# Substitutions in a minibinder against a Pandoraea repressor

The target was the multidrug resistance operon repressor from Pandoraea.

Target sequence: MSEPPVSVSPTAPTSQPDAPHGDPPRNAYDIDDSLGYLVARVRQLILAELTKETSQYGLTSTQATMLYKVATGKSKTAADLARDYCIDASAVTRLLDRLEAHGLLERERSKMDRRTVNLSATEAGHAMADRMPDIFVRAADHLLQGFTPEEVGFLKSLLRRVIVNGEAG

Starting binder sequence: HLSEEEKQKELKKLIKEQEQDIANFLNKQKASPAFRKKFRELMAQLRKEAKTKEEASEMFDKIMDYFILQLLPQ

This is the structural model for those sequences.
């Protein structure tokens, strides 16, 4: 009979990842200063600010952005949303049920193709969607408080360069 | 005009249907075991805390939002 594992004091192996670009050498590695951690943390904060703003209207950020795409014509059918969000039609239907219950969106099956479910924003839906640009700006402004326009522009340019490198590879 | 028994039946049905929607999304995104563990924990919390269909729906909306935000590019 073996003893319970509770008596083992595991020594965690050194788990520092290789950091081919932008990260310090292995022995000086600080995960909180790594590019990957910093980007992930910033993304989480941006999304939290967006969600805080949209929750004032009883919506998740996903529900609000879905409505915005419909109201601006970027997504016209339920199938468009399913592709945009990589979700099943049943999940799209349930998300649309909530937007429709909020009085923000309407569904109509196409007379020309009954497989197509057309989406339109209601008057209230357009009013909510009209708020979304200000919501995006306010979320960013909080996180960029104290930055100059030049610092913001430089930050964006550096991020674009990283993205170009990643997509080229 | 629903009885308490009918309300609980509707709640269980809603939870099952929306749990499947999230599971299908995670499968489509080839979510890691860590995300699948988080999903099970969130569903366990939802089953413990949601008393009404409305509460469950609000919690599901937040759970789906979390996974969409984590697993899709914005």
């Amino acid at each position: 009979m073996s003893e319970p594992p509770v008596s083992v004091s595991p020594t965690a192996p050194t788990s520092q990842p290789d950091a081919p670009h932008g990260d310090p050498p292995r022995n000086a590695y600080d995960i909180d200063d790594s590019l990957g951690y910093l980007v992930a943390r910033v993304r989480q904060l941006i999304l939290a600010e967006l969600t805080k703003e949209t929750s004032q209207y009883g919506l998740t950020s996903t529900q609000a952005t879905m409505l915005y795409k419909v109201a601006t014509g970027k997504s016209k059918t339920a199938a468009d949303l399913a592709r945009d969000y990589c979700i099943d039609a049943s999940a799209v239907t349930r998300l649309l049920d909530r937007l429709e219950a909020h009085g923000l969106l309407e569904r109509e099956r196409s007379k020309m193709d009954r497989r197509t479910v057309n989406l339109s924003a209601t008057e209230a839906g357009h009013a909510m969607a009209d708020r979304m640009p200000d919501i995006f700006v306010r979320a960013a402004d909080h996180l960029l408080q104290g930055f100059t326009p030049e610092e913001v522009g430089f930050l964006k340019s550096l991020l674009r360069r990283v993205i170009v490198n990643g997509e080229a590879g | 005009h629903l009885s308490e028994e009918e309300k609980q039946k509707e709640l269980k049905k809603l939870i099952k249907e929306q749990e499947q929607d999230i599971a299908n999304f995670l499968n489509k995104q080839k979510a890691s075991p860590a995300f699948r563990k988080k999903f099970r924990e969130l569903m366990a919390q939802l089953r413990k805390e949601a008393k009404t269909k409305e509460e469950a729906s609000e919690m599901f909306d937040k759970i789906m939002d979390y996974f969409i935000l984590q697993l899709l590019p914005q």

Every structure and binding outcome described here was predicted by computation, not measured.

## Step 1: Phe25Lys/Lys28Arg/Ile68Thr

Binding was modelled for Phe25Lys/Lys28Arg/Ile68Thr, which hurt it. In the starting binder, Phe25 lay against target Cys86 and Ile87, Lys28 formed a salt bridge with target Asp88, and Ile68 rested on target Thr62 and Tyr85. The variant had no reliable binding pose. Making two hydrophobic contacts polar was a plausible cause, and the starting design remained the running best.

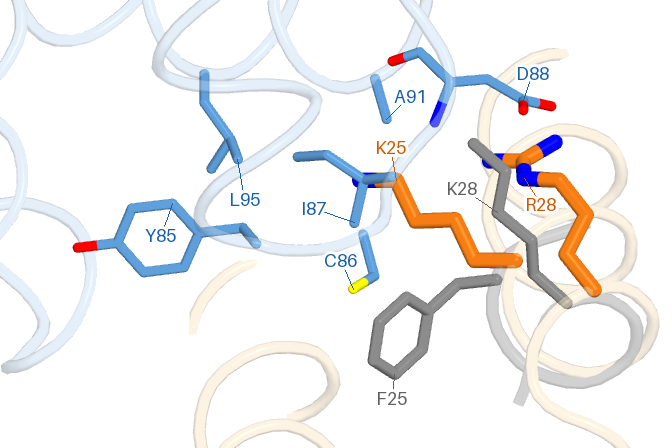
Phe25Lys and Lys28Arg overlaid on the earlier pose near target Cys86, Ile87 and Asp88, with old side chains gray, new ones orange and target residues blue. Throughout, dashed lines are the polar contacts of just the one model drawn; the description keeps to bonds found in a majority of the models.

## Step 2: Asp21Tyr

When Asp21Tyr was introduced into the running best, predicted binding declined. Binder Asp21 had hydrogen-bonded to target Ser90, touched Ala91 and formed a salt bridge with Arg94. A bulky, neutral ring probably could not replace that compact carboxylate. No dependable pose emerged, and Asp21 stayed.

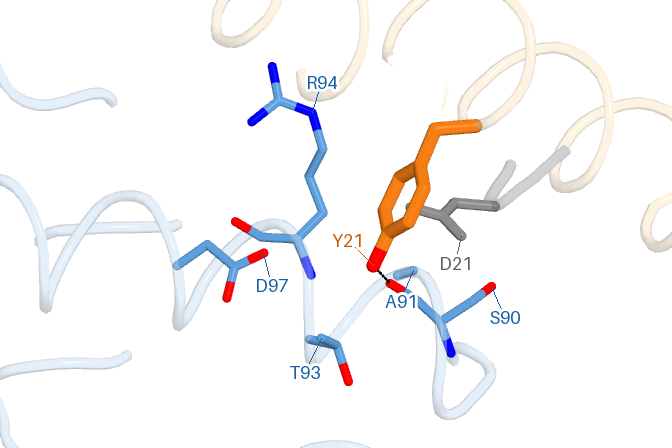
Asp21Tyr beside target Ser90, Ala91 and Arg94.

## Step 3: Lys28Ile/Asp61Glu/Met64Arg

In the predictions, the Lys28Ile/Asp61Glu/Met64Arg variant performed worse than the running best. Isoleucine could not reproduce the salt bridge from binder Lys28 to target Asp88. Binder Asp61 had engaged target Gln63 and Arg98, while Met64 only grazed target Ala91. The variant's placement was uncertain, no single substitution could be blamed, and all were dropped.

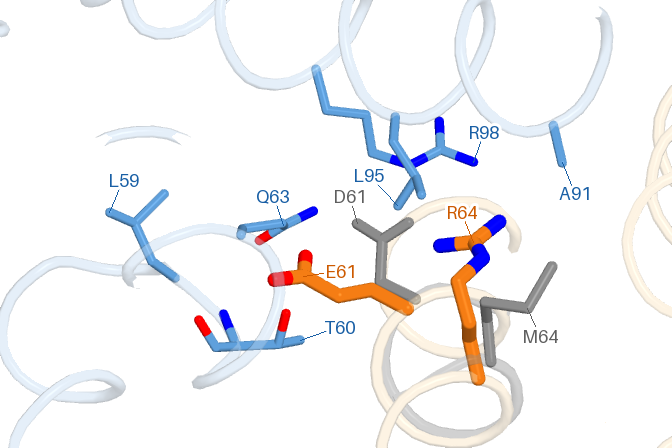
Asp61Glu and Met64Arg overlaid on the earlier pose near target Gln63, Ala91, Leu95 and Arg98.

## Step 4: Lys16Ala/Gln29Ile

The binder with Lys16Ala/Gln29Ile was expected to bind more avidly than the running best. Neither new side chain touched the target steadily, although Gln29 had brushed target Cys86. Elsewhere, binder Phe60 and Asp61 gained close contact with target Leu95 and Gln63, respectively, while binder Ile68 left target Thr62. The benefit may therefore have been indirect. This variant became the running best.

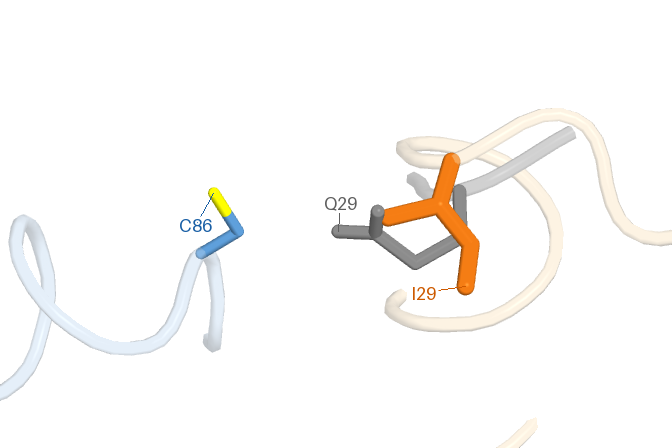
Gln29Ile near target Cys86.

## Step 5: Asp21Leu/Ser57Ala/Phe60Tyr

The Asp21Leu/Ser57Ala/Phe60Tyr variant, set against the running best, was a far weaker predicted binder. Binder Asp21 had sat near the like charge of target Asp88, but leucine removed its means of bonding to Ser90 and Arg94 along with any repulsion. Binder Phe60 had lain against target Arg94 and Leu95, and Ser57 had no steady contact. The variant lacked a credible pose and was set aside.

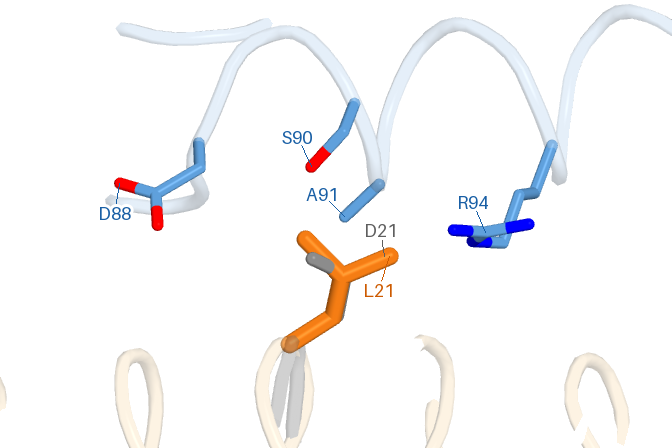
Asp21Leu overlaid on the earlier pose among target Asp88, Ser90, Ala91 and Arg94.

## Step 6: Phe60Leu/Leu69Tyr/Gln70Trp

Binding was computed for Phe60Leu/Leu69Tyr/Gln70Trp, which hurt it greatly. Binder Leu69 had nestled against target Leu47 and Ser61, and the backbones of Leu69 and Gln70 had hydrogen-bonded to target Arg43. Large rings may have crowded this site, or shrinking Phe60 may have loosened its fit against target Arg94 and Leu95. No trustworthy pose distinguished these possibilities, and the running best stood.

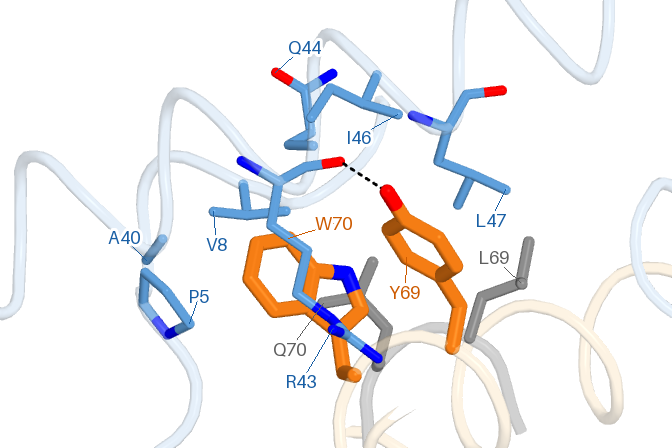
Leu69Tyr and Gln70Trp near target Arg43, Gln44 and Leu47.

## Step 7: Asp21Asn/Asn24Lys/Phe25Val

When Asp21Asn/Asn24Lys/Phe25Val was introduced, predicted binding fell sharply. Asparagine kept the size of binder Asp21 but lacked the charge that paired with target Arg94. Lysine replaced a hydrogen-bond partner of target Asp88, and valine offered target Cys86 and Ile87 less surface than phenylalanine. Any of these could have contributed. The variant could not be placed reliably and was discarded.

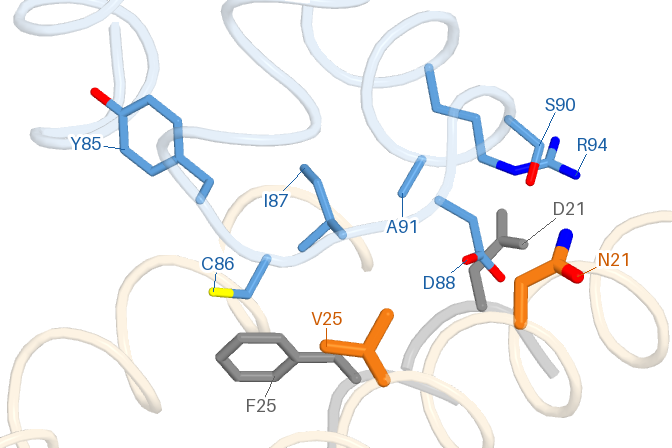
Asp21Asn and Phe25Val overlaid on the earlier pose near target Cys86, Ile87, Ser90 and Arg94.

## Step 8: Gln74Lys

Against the modelled target, the Gln74Lys variant performed far worse than the running best. Gln74, the binder's last residue, had only skimmed target Leu47, so the contacts did not explain why the pose became uncertain. Glutamine was retained.

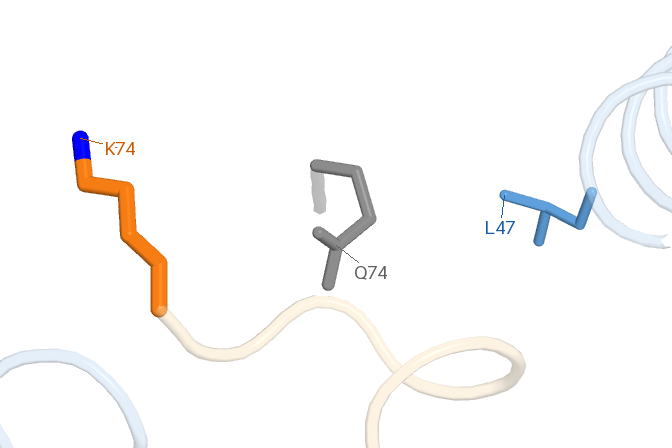
Gln74Lys overlaid on the earlier pose beside target Leu47.

## Step 9: Asn24His/Asp65Ser/Leu69Met

The binder with Asn24His/Asp65Ser/Leu69Met was predicted to bind much less avidly than the running best. Binder Asp65 had touched target Thr60 and hydrogen-bonded to Thr62 and to the backbones of Ser61 and Thr62. A carboxylate suits such clustered donors, and the shorter, neutral serine probably could not span them. The binder's contacts with target Asp88 and Leu47 were also at stake, and no firm pose was found. None of the substitutions was kept.

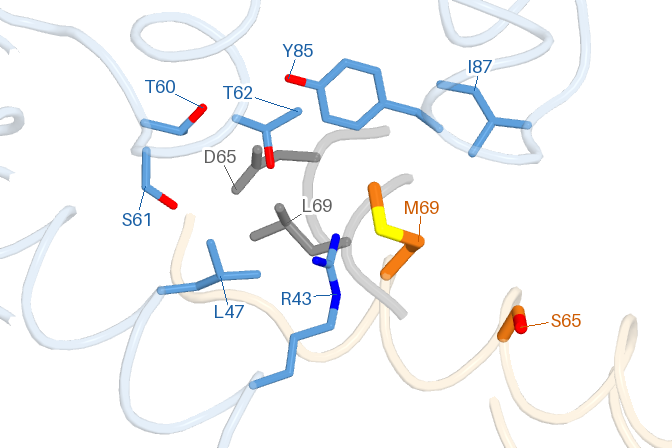
Leu69Met and Asp65Ser near target Arg43, Leu47, Thr60, Ser61 and Thr62.

## Step 10: Asp21Glu/Asp65Glu

The Asp21Glu/Asp65Glu variant was computed to be a far weaker binder than the running best. Both substitutions preserved charge while adding a methylene group, yet no dependable pose remained. This suggested that reach mattered in at least one of the hydrogen-bond networks, at target Ser90 or at Ser61 and Thr62. Both aspartates stayed.

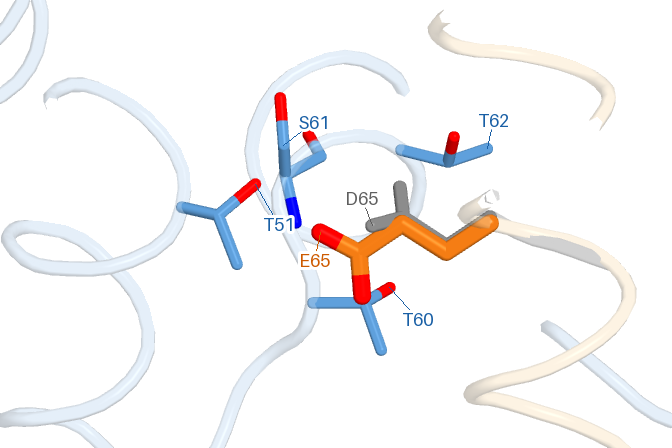
Asp65Glu overlaid on the earlier pose beside target Thr60, Ser61 and Thr62.

## Step 11: Gln70Glu

Binding was modelled for Gln70Glu, which hurt it severely. Binder Gln70 had bonded to target Arg43 through its backbone, which glutamate could equally provide, so the contacts left the result unexplained. The variant had no convincing pose and was not carried forward.

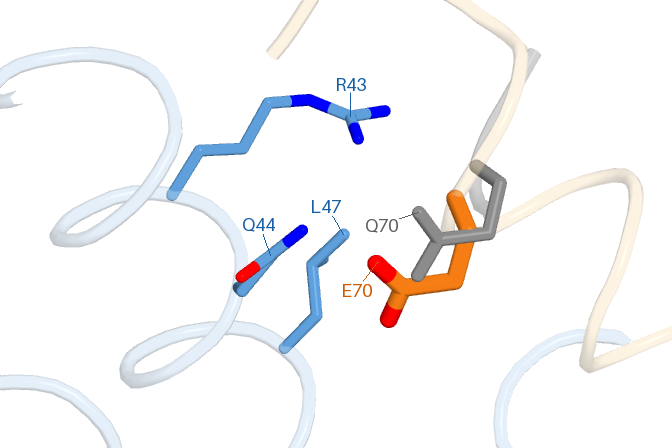
Gln70Glu overlaid on the earlier pose near target Arg43, Gln44 and Leu47.

## Step 12: Leu69Asn

When Leu69Asn was introduced into the running best, predicted binding improved. Binder Asn69 preserved the backbone bond to target Arg43 and the contact with Leu47, and it hydrogen-bonded to Ser61, which leucine had merely touched. Binder Asp65 also gained a hydrogen bond to target Ser61. A compact amide apparently suited this partly polar site, and the variant became the running best.

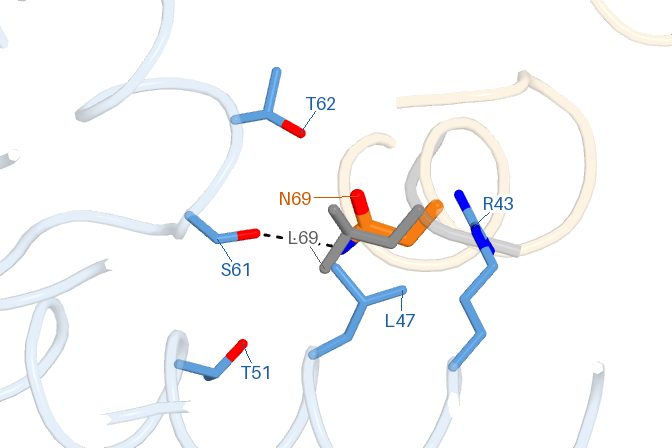
Leu69Asn among target Arg43, Leu47, Ser61 and Thr62.

## Step 13: Glu17Met

In the predictions, the Glu17Met variant performed far worse than the running best. Binder Glu17 had formed a salt bridge with target Arg94, which neutral methionine could not do. The absence of a reliable pose suggested that Asp21 alone was not a sufficient acidic partner for this arginine. Glu17 was retained.

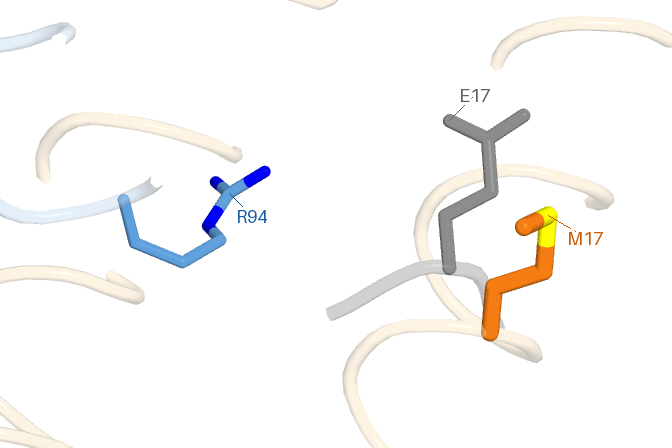
Glu17Met beside target Arg94.

## Step 14: Ile22Val/Ile29Met/Phe35His

The binder with Ile22Val/Ile29Met/Phe35His was expected to bind more avidly than the running best. Binder Met29 settled against target Cys86, which Ile29 had at most grazed, plausibly because methionine is longer and more flexible. Binder positions 22 and 35 had no steady target contact before or after, though indirect effects could not be excluded. The substitutions were carried forward together.

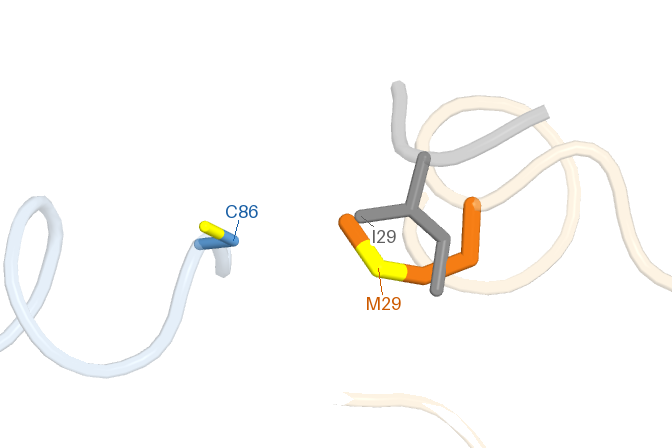
Ile29Met beside target Cys86.

## Step 15: Ser57Asp/Met64Ala/Leu72Met

The Ser57Asp/Met64Ala/Leu72Met variant, set against the running best, was a much weaker predicted binder. Binder Met64 had rested on target Leu95, and Leu72 on target Tyr85 and Cys86, while Ser57 had no steady partner. Shortening one hydrophobic side chain and reshaping the other may have spoiled the fit. The pose was uncertain, and the variant was dropped.

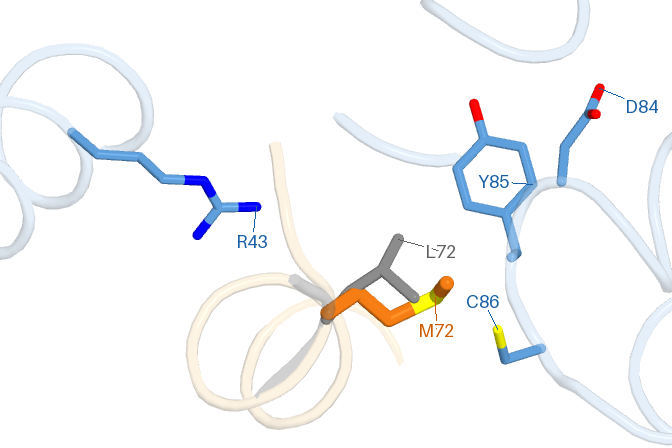
Leu72Met overlaid on the earlier pose near target Tyr85 and Cys86.

## Step 16: Asn24Lys/Glu58Tyr

Binding was computed for Asn24Lys/Glu58Tyr, which hurt it greatly. Binder Lys24 formed a salt bridge with target Asp88 in place of a hydrogen bond, but binder Lys28 lost its own bridge to that residue, suggesting competition. Binder Tyr58 still touched target Arg98, without the salt bridge that glutamate had made, and Met29 left target Cys86. The losses apparently outweighed the new ion pair, and the running best was unchanged.

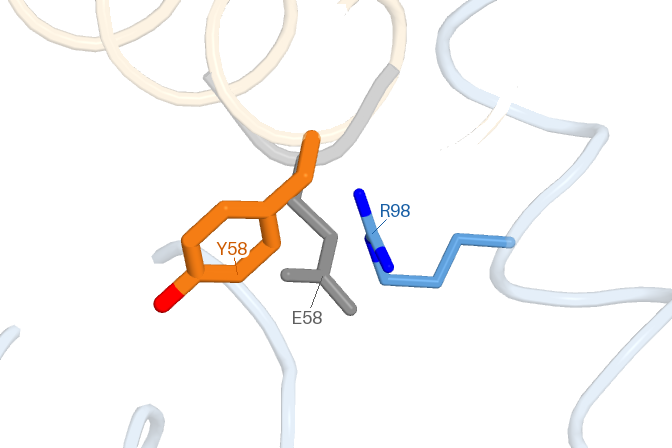
Glu58Tyr beside target Arg98.

## The final design

The best design overall came from step 14 and carried Lys16Ala/Ile22Val/Gln29Met/Phe35His/Leu69Asn relative to the start. Its predicted binding was far better than the starting binder's, and its interface was modelled with confidence.

Final binder sequence: HLSEEEKQKELKKLIAEQEQDVANFLNKMKASPAHRKKFRELMAQLRKEAKTKEEASEMFDKIMDYFINQLLPQ

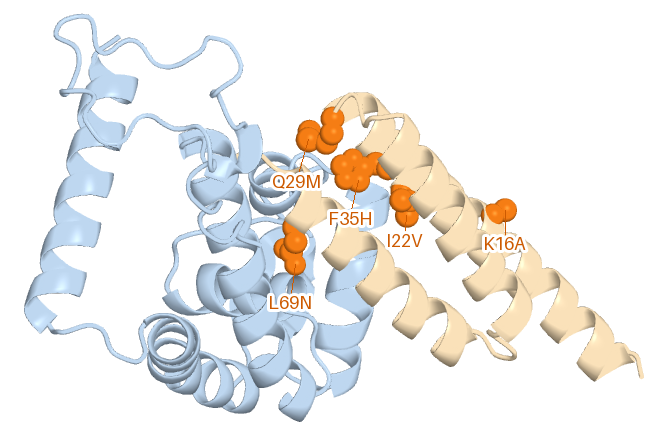
The whole final complex, with the target pale blue, the binder pale orange and side chains that differ from the start as orange spheres.

## What the predictions favored

On the binder's first helix, the predictions favored acidic Glu17 and Asp21 facing target Arg94, with Asp21 also bonding to Ser90. Target Asp88 was served by a neutral donor, Asn24, and a positive charge, Lys28. Hydrophobic Phe25 and Met29 covered target Cys86, with Phe25 extending to Ile87.

On the binder's third helix, they favored Glu58 and Asp61 opposite target Arg98, and a short carboxylate, Asp65, at target Ser61 and Thr62. A compact amide at binder position 69 was the only improvement isolated by a single substitution. Binder Phe60 and Met64 supplied hydrophobic contact with target Leu95, as Ile68 and the nearby loop residue Leu72 did with Tyr85.

The predictions argued against removing the acids at binder positions 17 and 21, and against Gln70Glu and Gln74Lys, although the contacts did not explain those last two. Lengthening the interface aspartates, shrinking or adding polarity to the hydrophobic contacts, and placing a second lysine by target Asp88 also appeared unfavorable, but that evidence came only from combined substitutions.